Nanobody mutations against a Geobacteraceae MarR-type protein

Target, an HTH marR-type domain-containing protein from Geobacteraceae: MEILHSGNMNDTIKKNIDAKTERQARELMLRMARIIESIIIPGKHPLPDLAVTPREINVMLLLGDKGETTMTELAAAIDAPLSTVTRIADKLERKGLILRSRSDRDRRIVVVAASEKGQMLHNSMREHQLAVSHKMLELLGHDEREVFLGLMAKMANGLGEVNR

Starting nanobody, numbered sequentially rather than by an antibody scheme: QVQLQESGGGLVQPGGSLRLSCTASESSFSIFSVGWYRQISGKERELVARIYLWFGVTDYSDSVKGRFTITRDNTKNTVYLQMNSLKRGDTAVYYCNAIFAVGLIAAKIWGQGTQVTVSS

Computed backbone of the complex, before any changes:
């Protein structure tokens, strides 16, 4: 008798349930990956010459969503050391995309906000995201859209609570 | 600006091996996947192998399964394509491709390509 069946039927059944869940998780990962690959639209890039890096895109999306924020809050939001965030902010400021100043409430605190040029970039990225969302929904029937949005909300809420 | 640097192409006899390298100029933090494509003269570019960096999942074209292996080295921001048992039909320009994704903002970046020639 082989070692991997040293126990009983319960071990086999338990292993099959675990294997099914693992297969489904892999399928979810691959389907999400195919969606990401499919949303790249040739010639309609919100970053026309890739003047900003992916890290810089993330910061600009956060600033556009939150508005003015502290450097410490920004570091927490992107899960990076303050020194890393400072280097990103230096690059964005040199590109004219953000403004830094001291807080009126506490001048020891540095605050960051999108510049006028930075807000225009953020708006362009938002318009692109909406266009992608429209295309995705067009693939679904009306009732399917409601189910899809409901499932997405359920997952988003659950994952947000786990990370609190 | 993120750039991809490819290396490792060259001339090799049938049955031989080569290892291609693709190095990103920036941290792989936002890199979603890296793939190798090839363009055989007179044909369209075709996928050879892809690795999804967050999951470590790999995907291969049928023509290279069992002969080619895609791997990553996070410490060097580098993805490798190990090509074994090379055949004359593997002669092509090989391109590295990276997909970056931040939310619903995604971009594709191509390397300049490296020639692989399998000939006796």
């Amino acid at each position: 008798m082989e070692i991997l069946h040293s126990g009983n039927m319960n071990d086999t059944i338990k292993k099959n349930i675990d294997a099914k869940t693992e297969r489904q998780a892999r399928e979810l990962m691959l389907r999400m990956a195919r969606i990401i690959e499919s949303i790249i639209i040739p010639g309609k890039h919100p970053l026309p010459d890739l003047a900003v890096t992916p890290r810089e895109i993330n910061v600009m999306l956060l600033l556009g969503d939150k508005g003015e924020t502290t450097m410490t809050e920004l570091a927490a939001a992107i899960d990076a050391p303050l020194s890393t965030v400072t280097r990103i902010a230096d690059k964005l400021e040199r590109k004219g995309l953000i403004l830094r100043s001291r807080s009126d409430r506490d001048r020891r605190i540095v605050v960051v906000a999108a510049s006028e040029k930075g807000q225009m970039l953020h708006n362009s990225m938002r318009e692109h995201q909406l266009a992608v969302s429209h295309k995705m929904l067009e693939l679904l029937g009306h009732d399917e859209r409601e189910v899809f949005l409901g499932l997405m909300a359920k997952m988003a809420n659950g994952l947000g609570e786990v990370n609190r | 600006q993120v750039q991809l640097q490819e290396s490792g192409g060259g001339l090799v006899q049938p049955g031989g091996s080569l290892r291609l390298s693709c190095t990103a100029s920036e941290s792989s933090f936002s890199i979603f996947s890296v793939g190798w494509y090839r363009q055989i003269s007179g044909k369209e570019r075709e996928l050879v192998a892809r690795i999804y960096l967050w999951f470590g999942v790999t995907d291969y074209s049928d023509s290279v399964k069992g002969r080619f292996t895609i791997t990553r080295d996070n410490t060097k921001n580098t993805v490798y394509l190990q090509m074994n048992s090379l055949k004359r039909g593997d002669t092509a320009v090989y391109y590295c491709n990276a997909i970056f994704a931040v939310g619903l903002i995604a971009a594709k970046i191509w390397g300049q390509g490296t020639q692989v020639t399998v000939s006796s």

All structures and changes in binding described here are computed, not measured.

1. The binder's Phe55, in CDR2, rests against target Met29, and its Leu104, in CDR3, against target Gln129. Does the variant with p.Phe55Tyr and p.Leu104Gly represent an improvement in binding? Prediction: No, a large regression, so the starting design stays. The nanobody can no longer be placed reliably on the target. Glycine may loosen the loop and remove useful nonpolar surface, or the tyrosine hydroxyl may suit the methionine poorly, but the two effects cannot be separated.

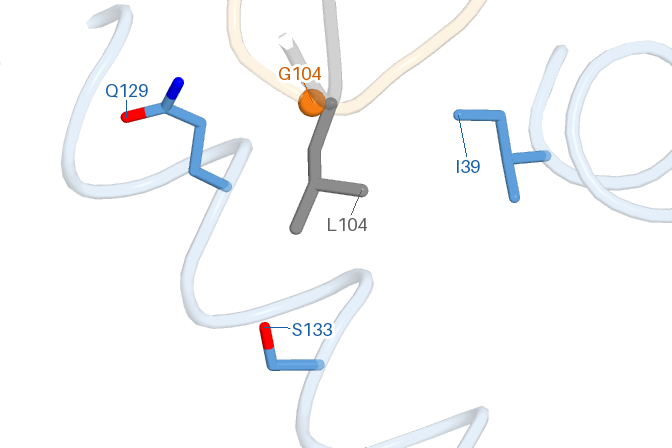
Binder p.Leu104Gly is laid onto the earlier pose near target Ile39, Gln129 and Ser133, with the old side chain gray, the new residue orange and target residues blue. Each close-up shows one of several predicted models, with close polar atoms joined by dashes; the text goes by what most predictions agree on, which may be fewer bonds.

2. Lys108, in the binder's CDR3, lies against target Ile40. How would you describe the impact of p.Lys108Gln on binding? Prediction: Positive, most likely, and the mutation is carried forward. Gln108 still meets Ile40, but the nanobody shifts. Binder Ala106 gains a backbone-to-backbone hydrogen bond with target Ile41, while binder Phe100 and Ile105 reach target Ile57 and His128, respectively. A neutral side chain probably sits more easily than a charged one beside the nonpolar Ile40.

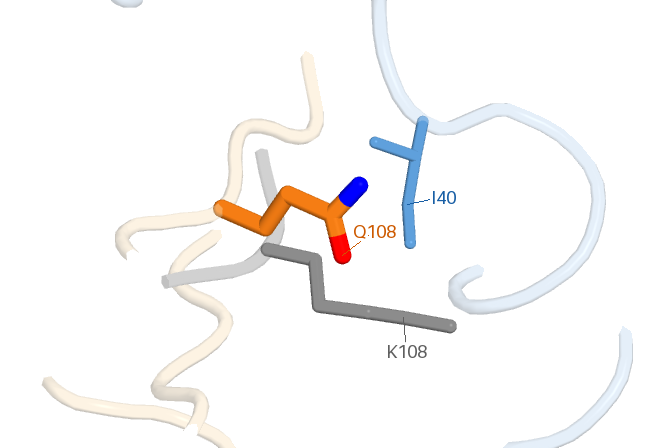
Binder p.Lys108Gln is shown beside target Ile40.

3. The binder's Ile99, in CDR3, also leans on target Ile40. What is the call on p.Ile99Val: keep, cut, or indifferent? Prediction: Cut; modelled binding worsens sharply. No dependable bound arrangement emerges, so there are no new contacts to read. Valine keeps the branched, nonpolar character and is only one carbon smaller, which suggests that this spot needs the full reach of isoleucine.

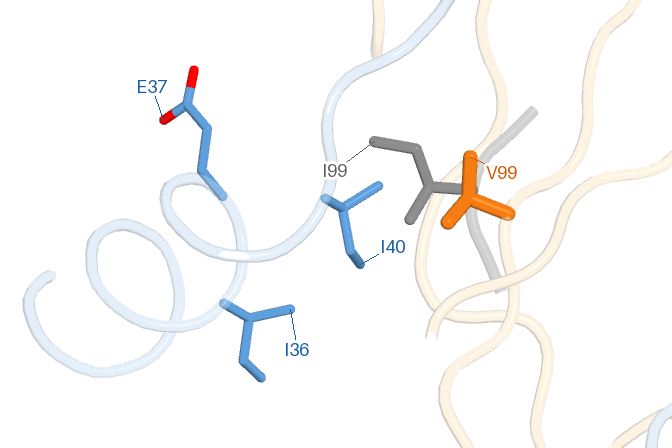
Binder p.Ile99Val is shown with target Ile36, Glu37 and Ile40.

4. In the binder's CDR3, Ala101 contacts target Ile36 and Gln108 contacts target Ile40. Do p.Ala101Phe and p.Gln108Tyr together weaken binding? Prediction: Yes, severely, and neither is kept. The position of the nanobody becomes uncertain. The aromatic rings may be too bulky for this closely fitted patch of isoleucines, though either one alone could be responsible.

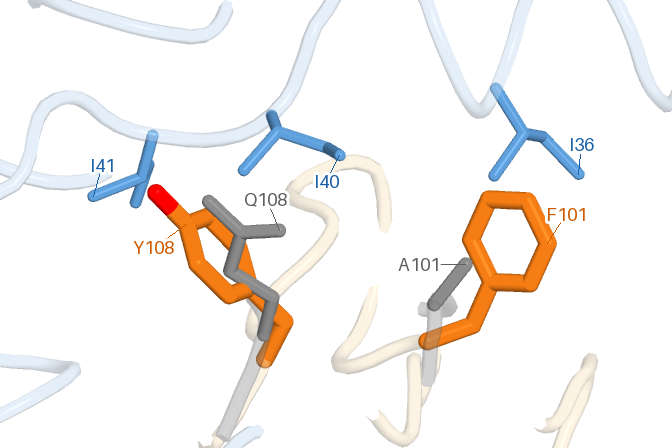
Binder p.Gln108Tyr and p.Ala101Phe are laid onto the earlier pose beside target Ile36, Ile40 and Ile41.

5. Ala107, in the binder's CDR3, only grazes target Ile40 and Leu47. Does p.Ala107Trp bring about stronger binding than that of the best design so far? Prediction: Yes, stronger binding is expected, and the tryptophan is kept. It spreads across target Leu47, Pro48, Thr53, Pro54 and Ile57. Binder Ile105 trades target Ile57 and His128 for Leu61, and binder Phe100 also lets go of Ile57. The broad indole ring seems to fill a largely nonpolar hollow that alanine leaves empty.

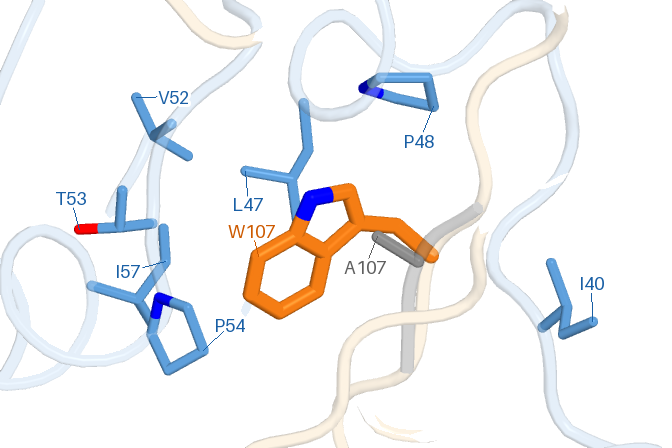
Binder p.Ala107Trp is shown among target Ile40, Leu47, Pro48, Val52, Thr53, Pro54 and Ile57.

6. The binder's Ser28, in CDR1, has no lasting contact with the target, while its Ala101 touches target Ile36. Does combining p.Ser28Leu with p.Ala101Val improve binding? Prediction: Yes, an improvement, and both are carried forward. Leu28 finds no regular partner, Val101 stays against Ile36, and binder Leu104 loses touch with target Ile39. A modest gain in nonpolar bulk could give a snugger fit at Ile36, but valine is not tested alone and cannot take sole credit.

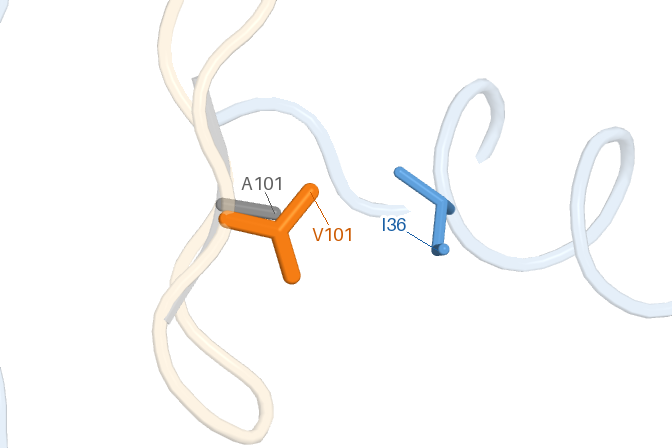
Binder p.Ala101Val is shown next to target Ile36.

7. Arg50, in the binder's CDR2, now only brushes target Glu37, and Phe100, in its CDR3, rests on target Pro54. What is the impact of p.Arg50Lys with p.Phe100Tyr on binding? Prediction: Negligible, most likely, so neither is adopted. Lys50 forms a salt bridge with Glu37, and Tyr100 stays on Pro54. Binder Leu104 regains target Ile39, while binder Tyr52 loses a hydrogen bond to target Arg34. The gains and losses may cancel, and a salt bridge often barely repays the cost of taking its charges out of water.

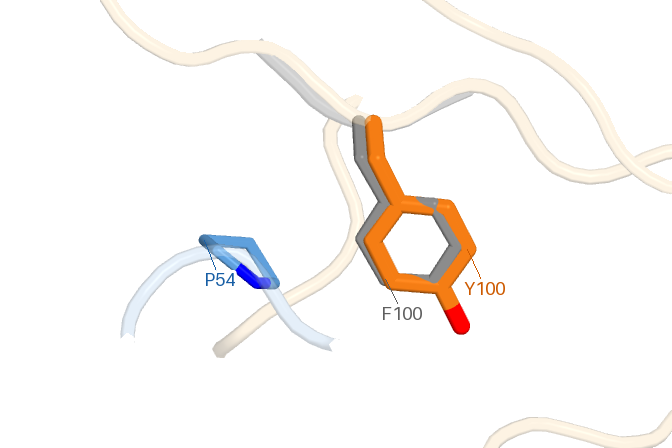
Binder p.Phe100Tyr is shown with target Pro54.

8. In CDR3, the binder's Ala106 nestles against target Ile39 and Ile40 and bonds to the backbone of Ile41, while binder Ile109 skims target Pro48 and Ala51. Are p.Ala106Gln and p.Ile109Ala a pair to keep, cut, or treat with indifference? Prediction: Cut; computed binding is far worse. Gln106 still touches Ile40 but hydrogen-bonds with target His45 and the Glu37 backbone instead of Ile41, and Ala109 has no stable contact. Despite gains elsewhere in CDR3, binder Val2 loses its hold on target Ala51, and binder Glu26 its salt bridge to target Lys91. Crowding at 106, lost support at 109, or both may disturb how the nanobody sits.

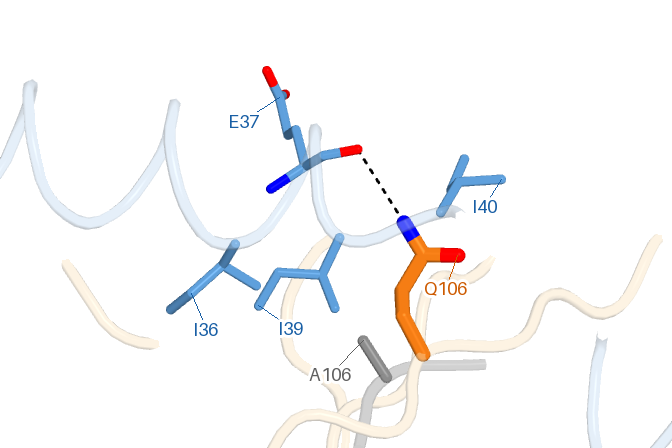
Binder p.Ala106Gln is shown with target Ile36, Glu37, Ile39 and Ile40.

9. The binder's Gln108 sits against target Ile40. Does p.Gln108Leu weaken binding? Prediction: No, binding looks unaffected, and glutamine stays. Leucine keeps the Ile40 contact, binder Leu104 picks up target Ile39, and binder Tyr52 drops its hydrogen bond to target Arg34. Read alongside step 2, this suggests that being uncharged and of moderate size matters more here than having an amide.

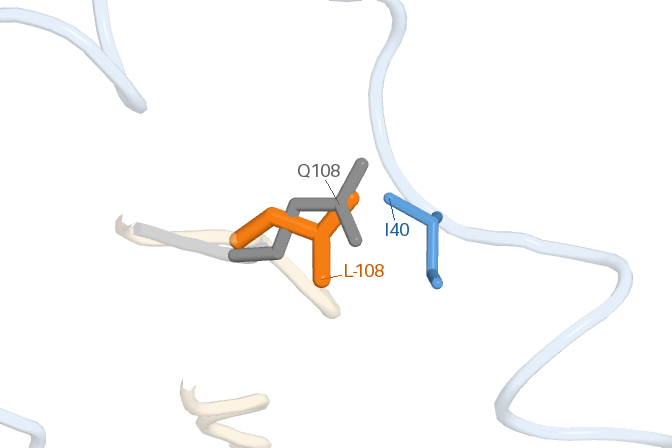
Binder p.Gln108Leu is shown beside target Ile40.

10. The ring of the binder's Phe100 lies on target Pro54. Does p.Phe100Ile give stronger binding than the best design so far? Prediction: No, binding weakens, and phenylalanine is retained. Ile100 still reaches Pro54, but binder Trp107 loses target Thr53 and Pro54, and binder Val2 no longer rests against target Ala51. Isoleucine branches close to the backbone, which may unsettle neighboring contacts even though its own survives.

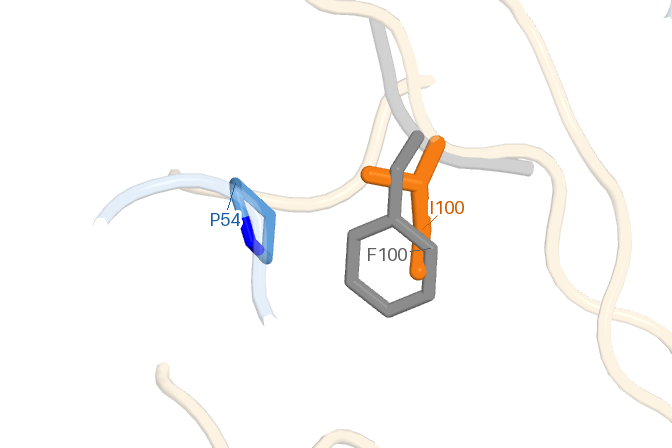
Binder p.Phe100Ile is shown next to target Pro54.

11. The binder's Phe55 contacts target Met29, and its Leu104 lies against target Gln129 and Val132. Does the variant with p.Phe55Leu and p.Leu104Phe represent an improvement in binding? Prediction: No, a regression, and both are dropped. Leu55 keeps Met29, but Phe104 makes only glancing contact with target Ile39 and Gln129, and binder Tyr52 loses its hydrogen bond to target Arg34. The rigid ring may fit the helix surface less well than leucine does, although the smaller residue at 55 could also contribute.

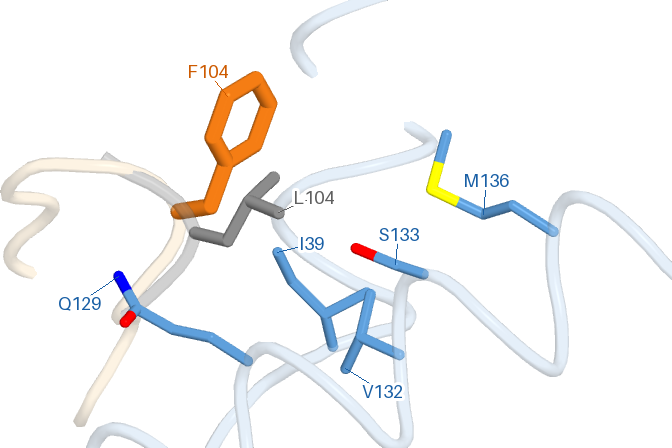
Binder p.Leu104Phe is shown among target Ile39, Gln129, Val132, Ser133 and Met136.

12. Binder Leu104 touches target Gln129 and Val132, and binder Ala106 lies along target Ile39 to Ile41. How would you describe the impact of p.Leu104Phe with p.Ala106Ser on binding? Prediction: Strongly negative, most likely, so neither is kept. Phe104 meets Gln129 but not Val132, and Ser106 touches Ile39 and Ile40 without the backbone bond to Ile41. The nanobody shifts, gaining target Asn58 and His128 while its Val2 comes away from target Ala51 and Thr53. Extra bulk and polarity together probably push CDR3 out of position.

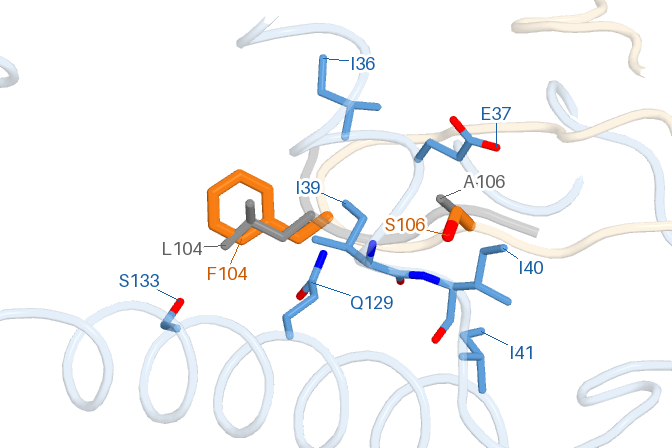
Binder p.Ala106Ser and p.Leu104Phe are shown with target Ile36, Glu37, Ile39, Ile40, Ile41, Gln129 and Ser133.

13. Binder Phe100 covers target Pro54, and binder Ala106 tucks against target Ile39 and Ile40. What is the call on p.Phe100Leu with p.Ala106Gly: keep, cut, or indifferent? Prediction: Cut; modelled binding falls steeply. Leu100 still touches Pro54. Gly106 bonds to the backbones of target Ile39 and Ile41 but loses alanine's nonpolar contacts, and binder Val2 no longer leans on target Ala51. The missing methyl and a more flexible loop may outweigh the added hydrogen bonding, with the lost ring at 100 another possible cost.

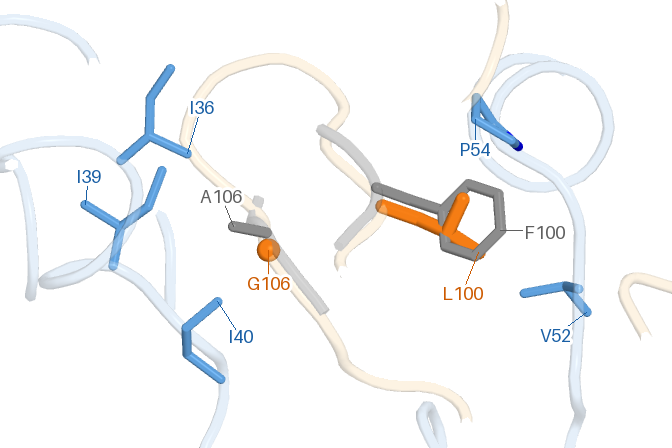
Binder p.Ala106Gly and p.Phe100Leu are shown with target Ile36, Ile39, Ile40, Val52 and Pro54.

14. Asp59, in the binder's CDR2, forms a salt bridge with target Arg34, and Ile105, in its CDR3, touches target Leu61, Met125 and Gln129. Do p.Asp59Gly and p.Ile105Leu weaken binding? Prediction: No, they are expected to strengthen it, and both are carried forward. Gly59 has no lasting target contact, and binder Tyr52 loses its hydrogen bond to Arg34 too. Leu105 keeps Met125 and Gln129 and exchanges Leu61 for target Leu47. Leucine's shape may suit this mostly nonpolar site better, and the Arg34 contacts seem dispensable, but the gain belongs to the pair.

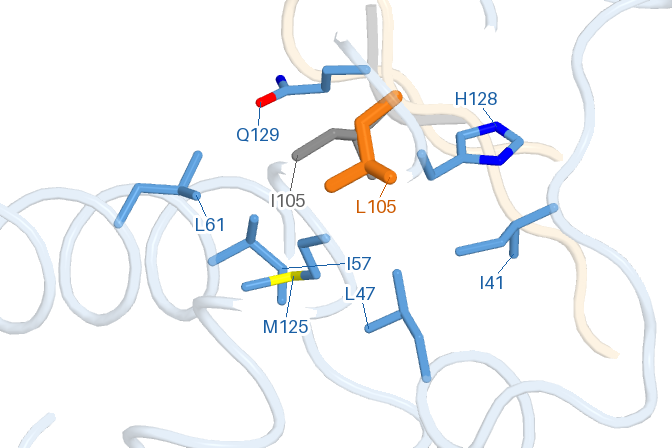
Binder p.Ile105Leu is shown among target Ile41, Leu47, Ile57, Leu61, Met125, His128 and Gln129.

15. Thr58, in the binder's CDR2, makes no consistent contact with the target. Does p.Thr58Pro bring about stronger binding? Prediction: No; binding roughly matches the best design so far, and threonine stays. Proline finds no partner either, so restricting the backbone here probably has little bearing on the interface.

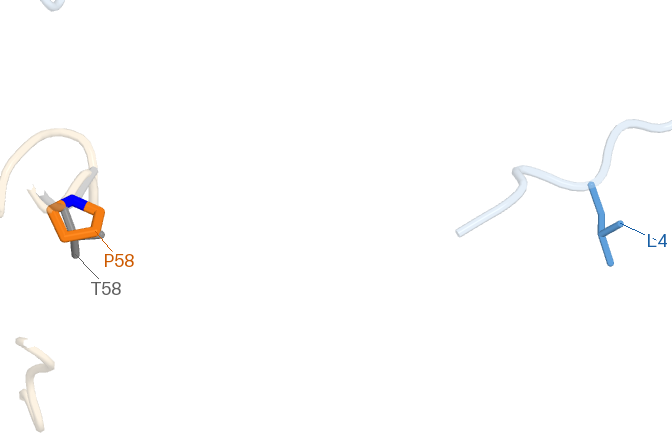
Binder p.Thr58Pro is shown with target Leu4.

16. Binder Phe55 rests on target Met29, while binder Ala106 touches target Ile40 and bonds to the Ile41 backbone. Does pairing p.Phe55Ile with p.Ala106Ser improve binding? Prediction: No, a regression, and the pair is set aside. Both positions keep those contacts. Ser106 also meets target Ile36 and hydrogen-bonds to the backbones of Ile36, Ile39 and Ile40, and binder Trp107 reaches Ile41. The contacts do not explain the decline; burying a hydroxyl or losing the ring at 55 might carry a cost.

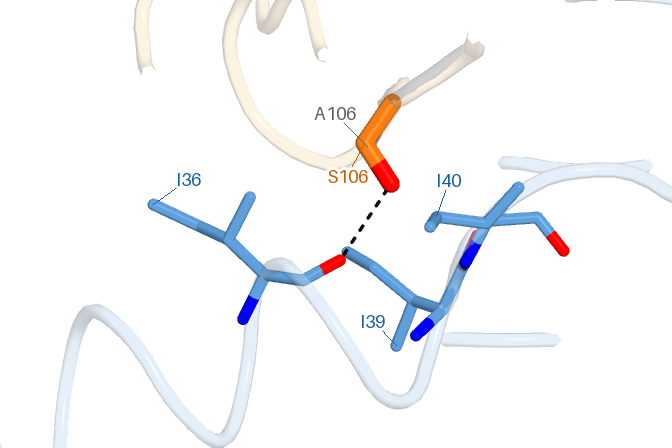
Binder p.Ala106Ser is shown beside target Ile36, Ile39 and Ile40.

17. Binder Thr58 has no regular partner on the target, and binder Phe100 sits on target Pro54. What is the impact of p.Thr58Ser with p.Phe100Met on binding? Prediction: Negligible, most likely, and neither is adopted. Ser58 remains unengaged and Met100 keeps the Pro54 contact. A flexible, unbranched nonpolar chain can apparently stand in for the ring, unlike the isoleucine of step 10.

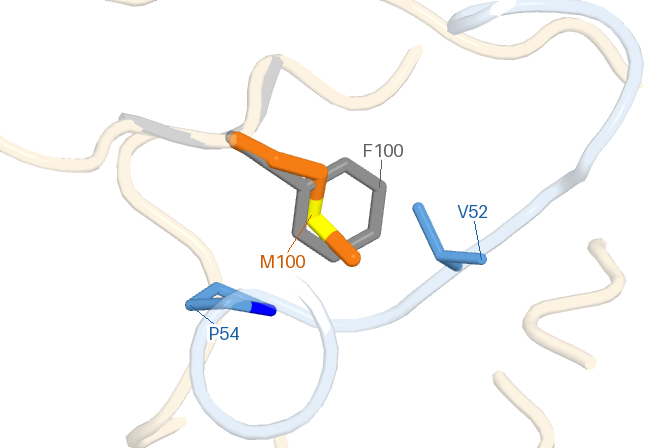
Binder p.Phe100Met is shown with target Val52 and Pro54.

18. In the binder's CDR2, Gly56 lacks a stable target contact and Val57 just grazes target Met29. Are p.Gly56Asn and p.Val57His a pair to keep, cut, or treat with indifference? Prediction: Indifferent; computed binding is flat, and the design stays as it is. Asn56 finds no partner, while His57 settles against target Leu30. That contact is probably too peripheral to matter much.

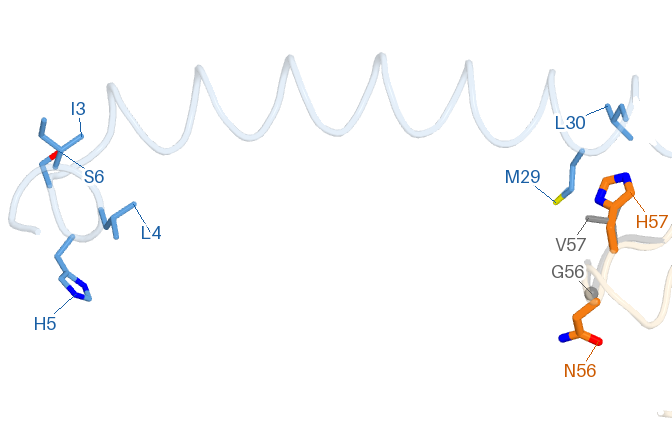
Binder p.Val57His and p.Gly56Asn are shown with target Ile3, Leu4, His5, Ser6, Met29 and Leu30.

The best design overall comes from step 14 and carries p.Ser28Leu, p.Asp59Gly, p.Ala101Val, p.Ile105Leu, p.Ala107Trp and p.Lys108Gln. It is predicted to bind far better than the starting nanobody, and its interface is modelled with confidence.

Final nanobody: QVQLQESGGGLVQPGGSLRLSCTASESLFSIFSVGWYRQISGKERELVARIYLWFGVTGYSDSVKGRFTITRDNTKNTVYLQMNSLKRGDTAVYYCNAIFVVGLLAWQIWGQGTQVTVSS

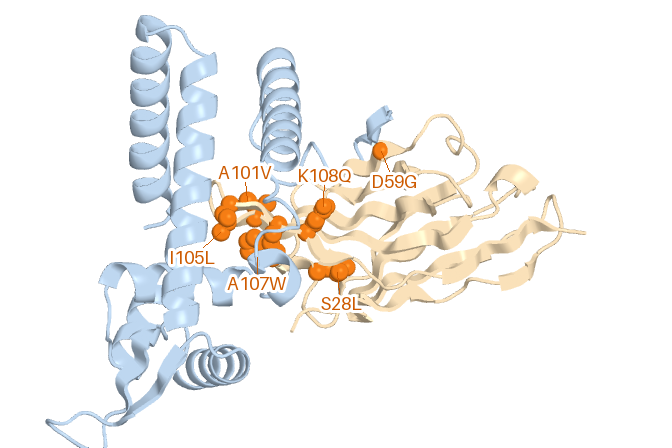
The whole final complex is shown with the target pale blue, the binder pale orange and the side chains that differ from the start as orange spheres.

What does this target want from a binder? The predictions favor a mostly nonpolar CDR3 with closely matched side-chain sizes. The clearest evidence comes from single mutations: tryptophan at binder position 107 to span the target surface from Leu47 to Ile57, isoleucine at 99 against target Ile40, and an uncharged glutamine or leucine at 108. Binder position 100 accepts phenylalanine and apparently tyrosine or methionine over target Pro54.

On the less certain evidence of paired mutations, the predictions favor binder Val101 against target Ile36, Leu104 against target Val132, and Leu105 among target Leu47, Met125 and Gln129. They also favor alanine at 106, which offers a methyl to target Ile40 and a backbone bond to Ile41. Around this core, binder Phe32, Tyr52 and Phe55 cover the target helix from Met29 to Glu37, and framework Val2 bonds to the backbone of target Ala51.

The predictions disfavor valine at binder position 99, isoleucine at 100 and lysine at 108, as well as aromatic rings at 101 and 108 together. Every variant replacing binder Phe55, Leu104 or Ala106 also fares worse, though always with a second mutation present. Added hydrogen bonds or salt bridges are no reliable sign of better predicted binding here, where close nonpolar fit appears to count for more.